The target is the chitin-binding type-2 domain-containing protein of Papilio machaon.

Target sequence: MFCAEQAVSSAECKTQYGFFASPLATRSDCGKYRMCVEGKAFEMECAMGLAFNPETGRCDWPDLVPSCSAEEFLGFKCPPGTYDEFGKAYVVNFSIQGSCHYFFSCMEGVARLLVCDRGFAFDASVNRCVDATKVQCQEG

Starting minibinder sequence: GESELDRILRKAFRNFFEQFRAYARYRGKFSDDEDDEEYLAREFFEYFKKNFMKHFSKKFIRRMLRNLAAELGGDEREFLRRFLRFLR

Modelled complex:
């Protein structure tokens, strides 16, 4: 794949330059966007459970994207918020079937996809990332 | 032209850097502060590479990003230099 002269042109570029929602995006598949250069479209995807926000022209947390259903996009629904004895919200983590390194954080009912650091894996028995040697991974 | 492609790539990388910073800041609320975010950065670098190599050659991406690095400063420039080393 080479520079812009190899670009796939598309009638869906409303301007010559910019970042726009992909025509393939839906409320449940909100991570797709389109980069336009000289009226030609390049189909792109947001990283790591982020969703494209057409109002800002950037990828954001899916809960901050009005055109996105974060629950449907992530395939996960947080329980109601968790609060300490002073009424302060705190995060509760949840494992993901088939993944040793990605997990969902839940804060005040809002889900966000996170990843453990290098050398760490998510341990569902304690709901946090721990040394990967302590976790039996079954990634599929 | 080429200068306009440079502008859009610059904006794409700046958006990418801001996403990484937002992600790292949020994650930092819930983890020990001992990690150096190296793995998170590499996950983001892989994603950016995968996205752009669908459409552009590695040589082209490296050239454009090297030129961008000369125009940036601070944490954004250092992040970009890390990415360029990753692309080797």
């Amino acid at each position: 794949m080479f520079c812009a002269e190899q670009a796939v042109s598309s009638a869906e570029c409303k301007t010559q330059y910019g970042f726009f929602a992909s025509p393939l995006a839906t409320r449940s598949d909100c991570g797709k966007y389109r980069m336009c250069v000289e009226g030609k479209a390049f189909e792109m995807e947001c990283a790591m459970g982020l969703a494209f926000n057409p109002e800002t022209g950037r990828c954001d947390w899916p809960d901050l994207v009005p055109s996105c259903s974060a629950e449907e996009f992530l395939g996960f629904k947080c329980p109601p918020g968790t609060y300490d004895e002073f009424g302060k919200a705190y995060v509760v983590n949840f494992s993901i079937q088939g993944s040793c390194h990605y997990f969902f954080s839940c804060m005040e009912g809002v889900a966000r996809l996170l990843v453990c650091d290098r050398g760490f894996a998510f341990d569902a028995s304690v709901n946090r990332c721990v040394d990967a040697t302590k976790v039996q991974c079954q990634e599929g | 032209g080429e200068s306009e492609l440079d502008r859009i790539l610059r904006k794409a990388f700046r958006n990418f850097f801001e996403q990484f910073r937002a992600y790292a800041r949020y994650r930092g609320k819930f983890s020990d502060d001992e990690d150096d975010e190296e793995y998170l950065a590499r996950e983001f670098f892989e994603y950016f590479k995968k996205n752009f190599m669908k459409h552009f050659s590695k040589k082209f991406i490296r050239r454009m990003l090297r030129n961008l690095a000369a125009e940036l400063g601070g944490d954004e420039r250092e992040f970009l230099r890390r990415f360029l080393r990753f692309l080797r």

All structures and binding outcomes here are computational predictions, and none has been measured.

## Variant 1: position 26

The swap p.Tyr26Phe, in the binder's first helix, scores far below the starting design. The original tyrosine lies against target Trp61, Arg112 and Leu114 and hydrogen-bonds to target Ser105. Phenylalanine keeps the ring but lacks the hydroxyl, and the complex can no longer be placed reliably. That small polar group probably helps anchor the binder. The starting sequence remains the working design.

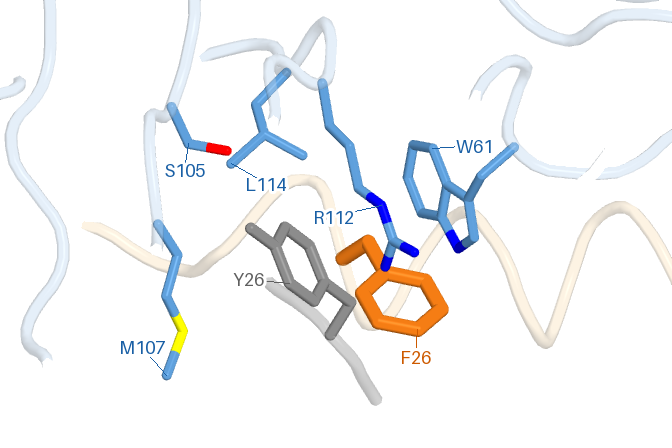
The swap p.Tyr26Phe laid onto the earlier pose, with the old side chain gray, the new one orange, and target Trp61, Ser105, Arg112 and Leu114 among the residues in blue. Dashes in these pictures mark polar contacts in a single prediction; the description keeps to bonds found in a majority of the models.

## Variant 2: positions 18 and 39

With p.Glu18Gln + p.Tyr39His, predicted affinity is essentially unchanged. Binder Glu18, in the first helix, only grazes target Arg58, and glutamine makes no lasting contact. In the second helix, histidine rests on target Asp117 and Arg118 as tyrosine does, suggesting that either ring serves. Neither swap is kept.

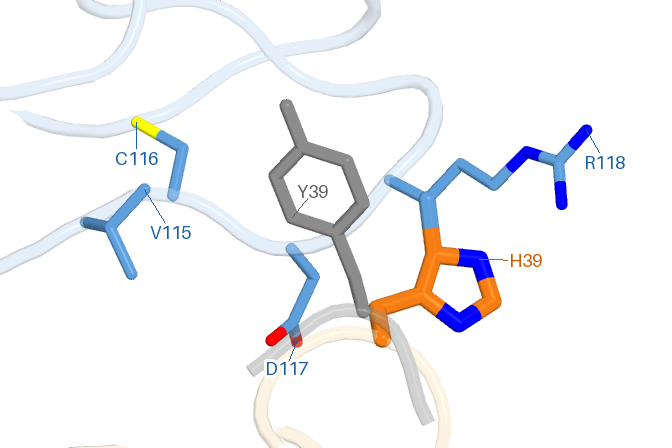
The swap p.Tyr39His beside target Val115, Cys116, Asp117 and Arg118.

## Variant 3: position 44

Predicted affinity falls with p.Phe44Val. From the second helix, binder Phe44 reaches target Met48, whereas the shorter valine has no steady partner. Binder Tyr23 also loses target Met48 and Leu114, and new contacts with target Ala47 apparently do not compensate. The large ring seems to support neighboring packing as well as its own, so it stays.

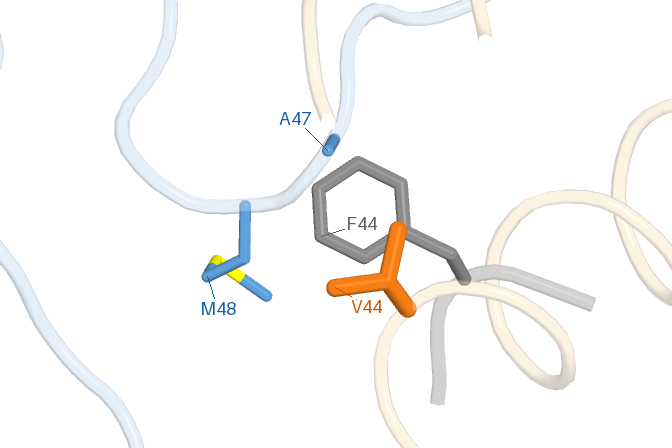
The swap p.Phe44Val near target Ala47 and Met48.

## Variant 4: positions 19, 30 and 35

The combination p.Gln19Phe + p.Phe30Trp + p.Asp35Asn is inferior by the score and is dropped. In the first helix, Phe19 keeps glutamine's contact with target Leu50 but trades target Cys59 for Asp60 and Trp61. Binder Trp30 adds target Met107 to an existing contact with Val91. In the binder's loop, Asn35 removes a negative charge near target Asp117. These changes look reasonable, so the contacts do not explain the loss, and no single swap can be blamed.

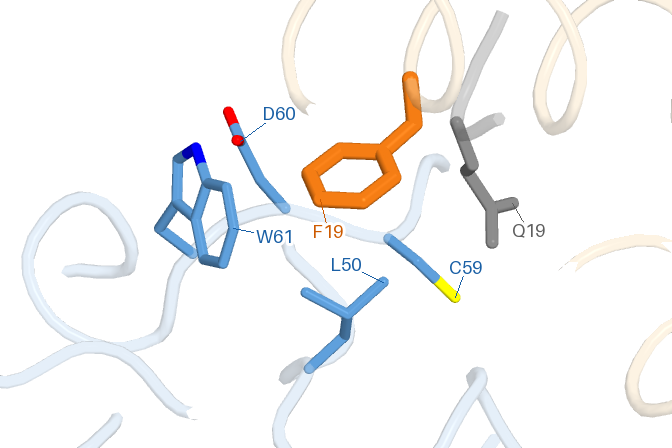
The swap p.Gln19Phe among target Leu50, Cys59, Asp60 and Trp61.

## Variant 5: position 11

The charge reversal p.Lys11Glu is predicted to boost binding. Both side chains lie against target Phe19 from the first helix, so the contacts offer no explanation. A better charge balance along this lysine- and arginine-rich helix is one possibility. The variant becomes the working design.

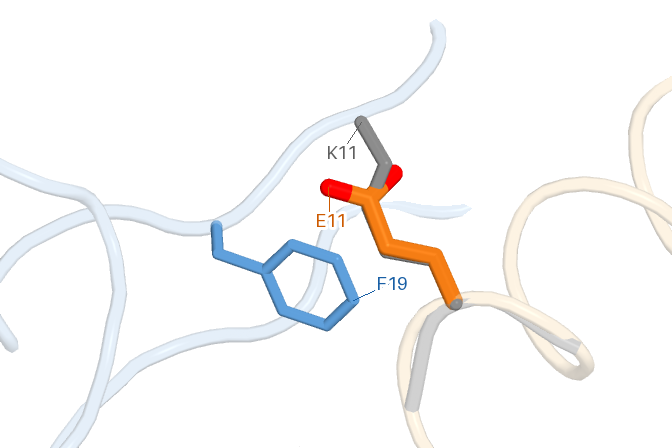
The swap p.Lys11Glu next to target Phe19.

## Variant 6: position 20

With p.Phe20Asn, predicted affinity falls steeply. Binder Phe20, in the first helix, has no persistent contact with the target, yet replacing it leaves no dependable model of the complex. The ring may belong to the binder's hydrophobic core, where a small polar asparagine would fit poorly. Phenylalanine is retained.

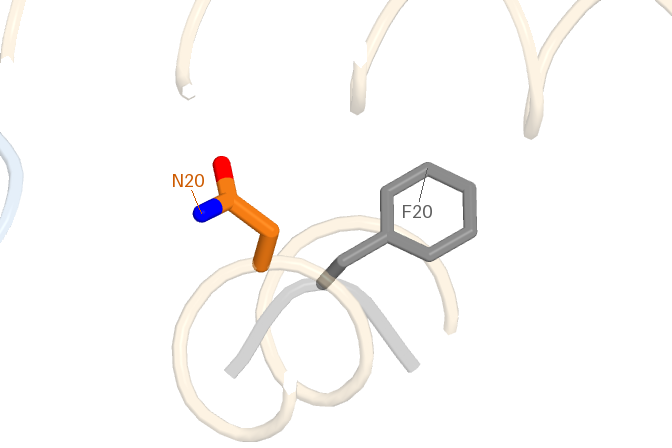
The swap p.Phe20Asn, with no target residue close enough to draw.

## Variant 7: position 50

The swap p.Lys50Arg scores level with the working design. Neither side chain engages the target steadily from this spot on the second helix, and both are long and positive, which plausibly makes them interchangeable. Lysine stays.

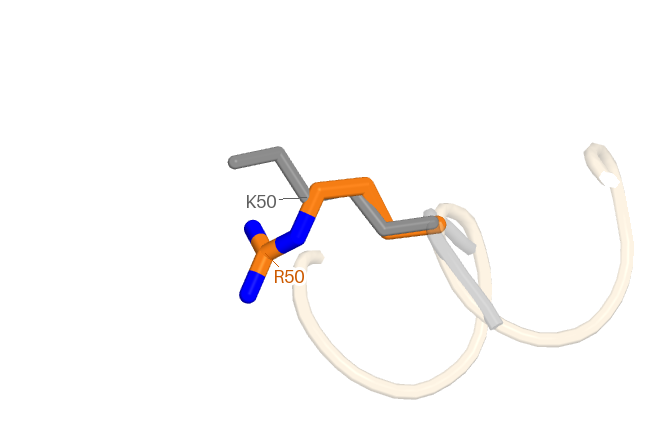
The swap p.Lys50Arg, with no target residue near enough to appear.

## Variant 8: position 8

Introducing p.Ile8Gln is predicted to diminish binding. Early in the first helix, isoleucine covers target Tyr17, Gly18 and Phe19. Glutamine keeps only Tyr17 of these and hydrogen-bonds to the backbone of target Glu38. The binder shifts, with its Glu11 leaving target Phe19 and its Tyr23 leaving target Leu114. This aromatic patch appears to prefer nonpolar cover to a new hydrogen bond, and isoleucine is kept.

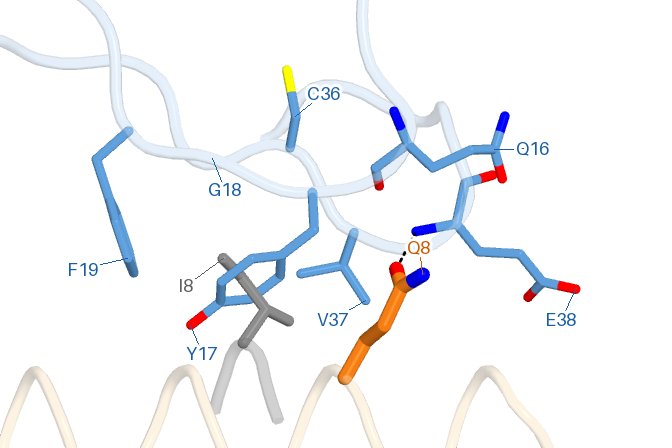
The swap p.Ile8Gln near target Tyr17, Gly18, Phe19 and Glu38.

## Variant 9: position 26

Made now alongside Glu11, p.Tyr26Phe scores far below the working design. As before, the hydroxyl that bonds to target Ser105 is gone and no trustworthy binding pose emerges. The repeat strengthens the inference that a ring alone is insufficient here, and tyrosine stays.

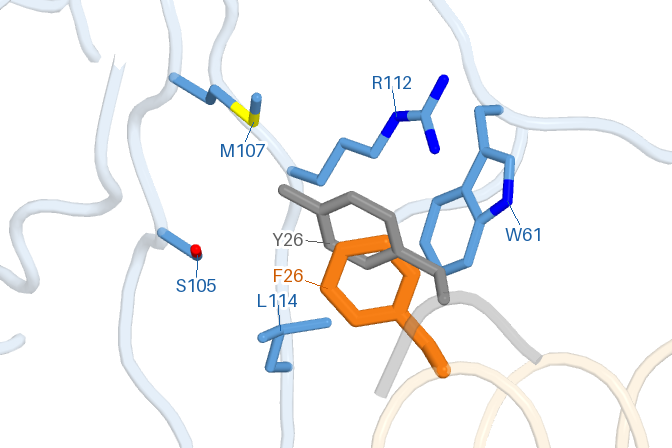
The swap p.Tyr26Phe with target Trp61, Ser105, Met107, Arg112 and Leu114.

## Variant 10: positions 19 and 31

The pair p.Gln19Glu + p.Ser31Ala is superior by the score. In the working design, binder Gln19 hydrogen-bonds to the backbone of target Ala47 and touches target Leu50 and Cys59. Glutamate concentrates on Cys59, packing against it and bonding to its backbone, where a carboxylate can accept a hydrogen bond from an amide NH.

Binder loop position 31 has no stable target contact with either side chain. Elsewhere, binder Arg7 meets target Tyr17, and binder Glu4 approaches target Glu38 despite their like charges. The new backbone bond is a plausible contributor, but the swaps are not tested separately. Both enter the working design.

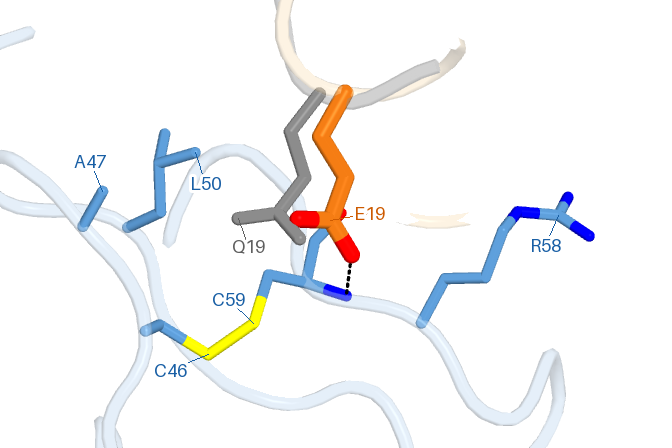
The swap p.Gln19Glu among target Ala47, Leu50, Arg58 and Cys59.

## Variant 11: positions 27, 30 and 39

Predicted affinity falls sharply with p.Arg27Gln + p.Phe30Val + p.Tyr39Ser. Beforehand, binder Arg27 bonds to the backbone of target Val115, binder Phe30 covers target Val91 and Met107, and binder Tyr39 rests on target Asp117 and Arg118. Afterward, the binder has no reliable placement. Shortening all these side chains together may remove too much support from one region, though their shares are unknown. The variant is discarded.

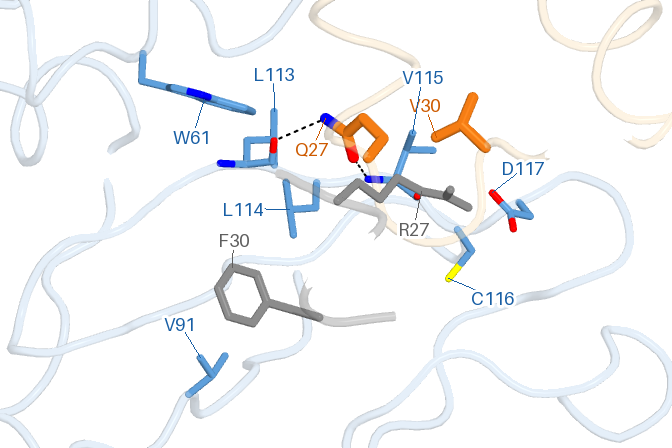
The swaps p.Arg27Gln + p.Phe30Val near target Val91, Leu114, Val115 and Asp117.

## Variant 12: position 55

The single swap p.His55Asn is far inferior by the score. At the end of the second helix, histidine touches target Phe42 and Met44 and hydrogen-bonds to the backbone of target Glu43. The smaller asparagine retains only Phe42. Binder Glu4 and Arg7 also lose their contacts with target Glu38 and Tyr17, respectively. In this design the ring seems to help seat the binder, and it is kept.

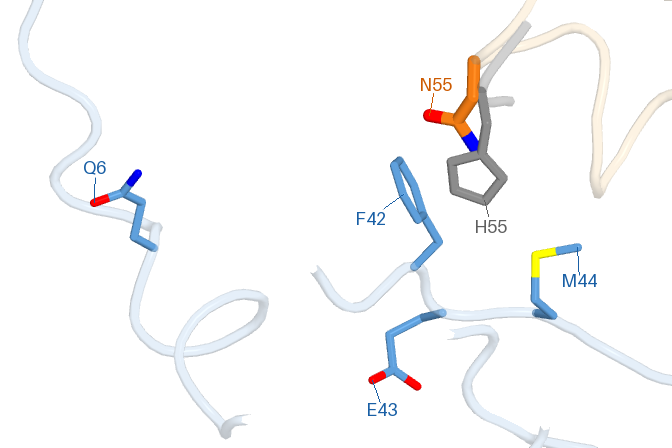
The swap p.His55Asn beside target Phe42, Glu43 and Met44.

## Variant 13: position 23

The swap p.Tyr23Ile is predicted to diminish binding greatly. From the first helix, tyrosine nestles among target Met48, Trp61 and Leu114 while bonding to the backbone of target Leu113. With isoleucine, no convincing complex is found. It is hydrophobic but lacks both the reach and the hydroxyl, which this site probably needs. Tyrosine remains.

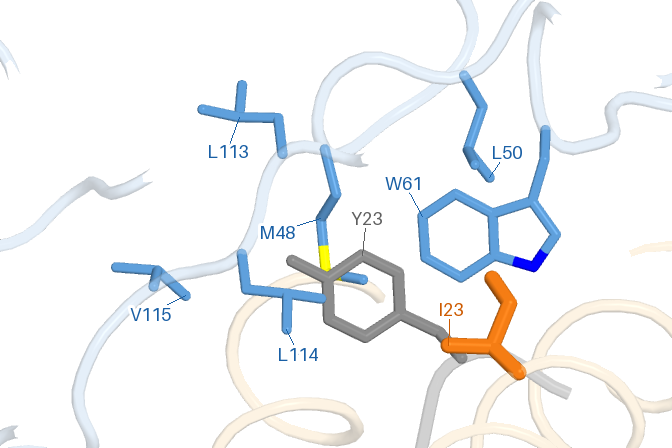
The swap p.Tyr23Ile among target Met48, Trp61, Leu113 and Leu114.

## Variant 14: positions 22, 40 and 56

Together, p.Ala22Pro + p.Leu40Tyr + p.Phe56Tyr score far below the working design. Originally, binder Ala22 just brushes target Trp61, binder Leu40 skims target Met48 and Val115, and binder loop residue Phe56 packs against target Cys3, Met35 and Phe42. The variant's pose is too uncertain to interpret. Proline could disrupt the first helix, tyrosine could crowd the second, and the hydroxyl at 56 could sit badly on a nonpolar patch. These possibilities cannot be separated, and no swap is kept.

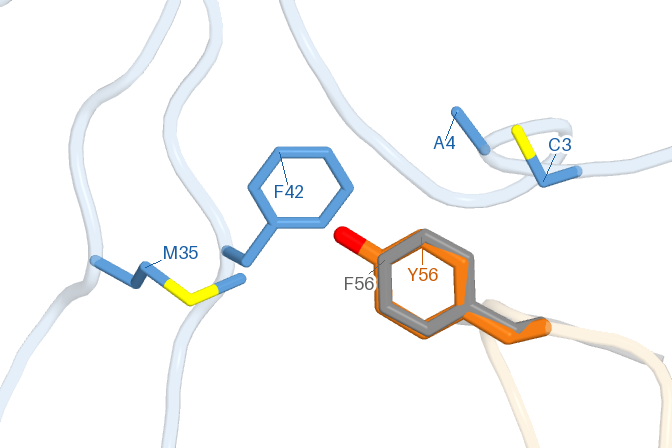
The swap p.Phe56Tyr laid onto the earlier pose, near target Cys3, Ala4, Met35 and Phe42.

## Variant 15: positions 30 and 55

With p.Phe30Val + p.His55Asn, predicted affinity falls a long way. Binder Val30 still touches target Val91 but no longer reaches Met107. Binder Asn55 again loses target Met44 and the backbone bond to target Glu43. A new salt bridge from binder Lys50 to target Glu45 does not rescue the design. Because p.His55Asn alone costs so much in this background, valine's effect is unclear. The working design stands.

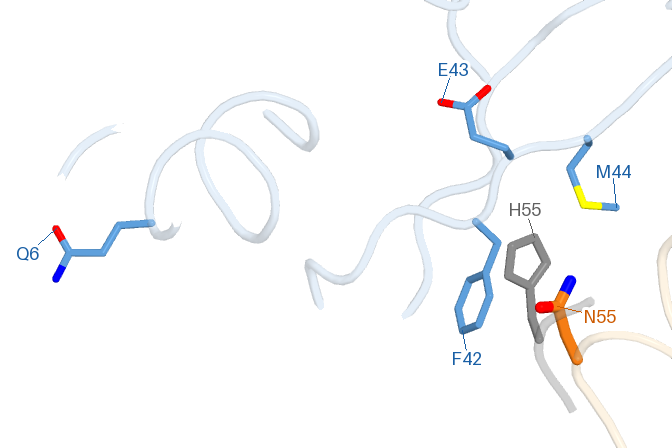
The swap p.His55Asn with target Gln6, Phe42, Glu43 and Met44.

## Variant 16: positions 19 and 43

The variant p.Glu19Leu + p.Glu43Met is inferior by the score. Binder Leu19 touches target Leu50 and Cys59 but cannot reproduce glutamate's backbone hydrogen bond. On the second helix, Met43 adds target Tyr102 and Val115 to the existing Met48 contact. Both variants with a nonpolar residue at 19 have now lost ground, hinting at a polar preference, although each carries other swaps. Both glutamates stay.

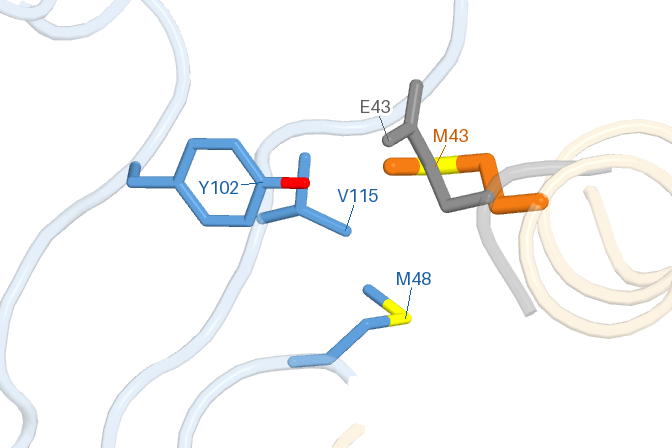
The swap p.Glu43Met near target Met48, Tyr102 and Val115.

## Variant 17: positions 22, 39 and 47

The set p.Ala22Met + p.Tyr39Ser + p.Tyr47Gln is predicted to boost binding. Where alanine hardly reaches target Trp61, the long, flexible Met22 lies against target Leu50, Asp60 and Trp61. On the second helix, Ser39 preserves the contacts with target Asp117 and Arg118 and adds a hydrogen bond to the Arg118 backbone. Binder Gln47 likewise keeps target Ala47 and Met48 while bonding to the Met48 backbone.

Fuller packing and added backbone bonds could both contribute, and no swap can claim the gain alone. Serine at 39, also present in variant 11, is evidently acceptable in this company. All three swaps join the working design.

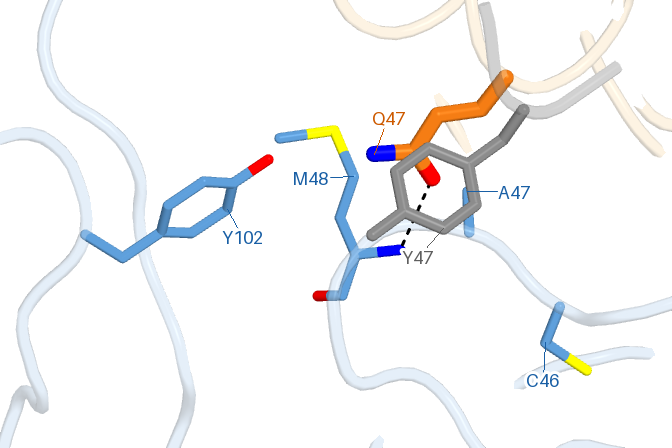
The swap p.Tyr47Gln beside target Cys46, Ala47, Met48 and Tyr102.

## Variant 18: position 55

In this new background, p.His55Asn scores about the same as the working design. Asparagine again keeps target Phe42 and gives up the backbone bond to target Glu43, so that bond alone cannot explain the earlier losses. Here histidine already lacks the contact with target Met44, perhaps leaving less to lose. Binder Phe30 also gains target Leu114, binder Phe44 gains target Leu50, and binder Gln47 moves its backbone bond from target Met48 to Glu45. The cost of this swap seems to depend on its surroundings, and histidine is kept.

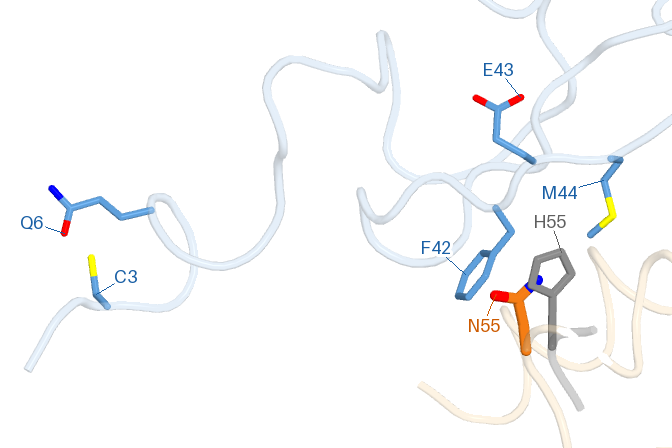
The swap p.His55Asn near target Cys3, Gln6, Phe42, Glu43 and Met44.

## What the predictions favor

The best design is variant 17, carrying p.Lys11Glu + p.Gln19Glu + p.Ala22Met + p.Ser31Ala + p.Tyr39Ser + p.Tyr47Gln. It scores far above the start, with a confidently predicted interface.

Final sequence: GESELDRILREAFRNFFEEFRMYARYRGKFADDEDDEESLAREFFEQFKKNFMKHFSKKFIRRMLRNLAAELGGDEREFLRRFLRFLR

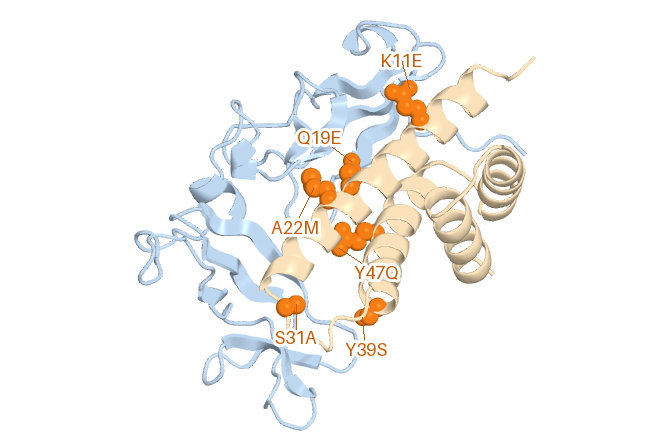
The whole final complex, with the target pale blue, the binder pale orange and the side chains that differ from the start as orange spheres.

The predictions favor tyrosines at binder positions 23 and 26, with their rings packed around target Trp61 and Leu114 and their hydroxyls available to the nearby target backbone and Ser105. They also favor a nonpolar isoleucine at 8 over target Tyr17 and Phe19, a large ring at 44 against target Met48, and phenylalanine at 20, probably for the binder's own fold. Glutamate is preferred to lysine at 11, and histidine is the safer choice at 55.

Support for other binder positions comes only from combined swaps. It points to methionine at 22 against target Trp61, and to polar side chains that reach the target backbone: glutamate at 19, serine at 39 and glutamine at 47. Binder Arg27, which forms a salt bridge with target Asp117 in the final model, is prudent to retain, as are Phe30 and Phe56 on their nonpolar patches.

The changes to avoid are replacing either anchoring tyrosine, making positions 8 or 20 polar, and shrinking position 44. Proline within the first helix is suspect, and extra hydrophobic contact does not by itself ensure higher predicted affinity.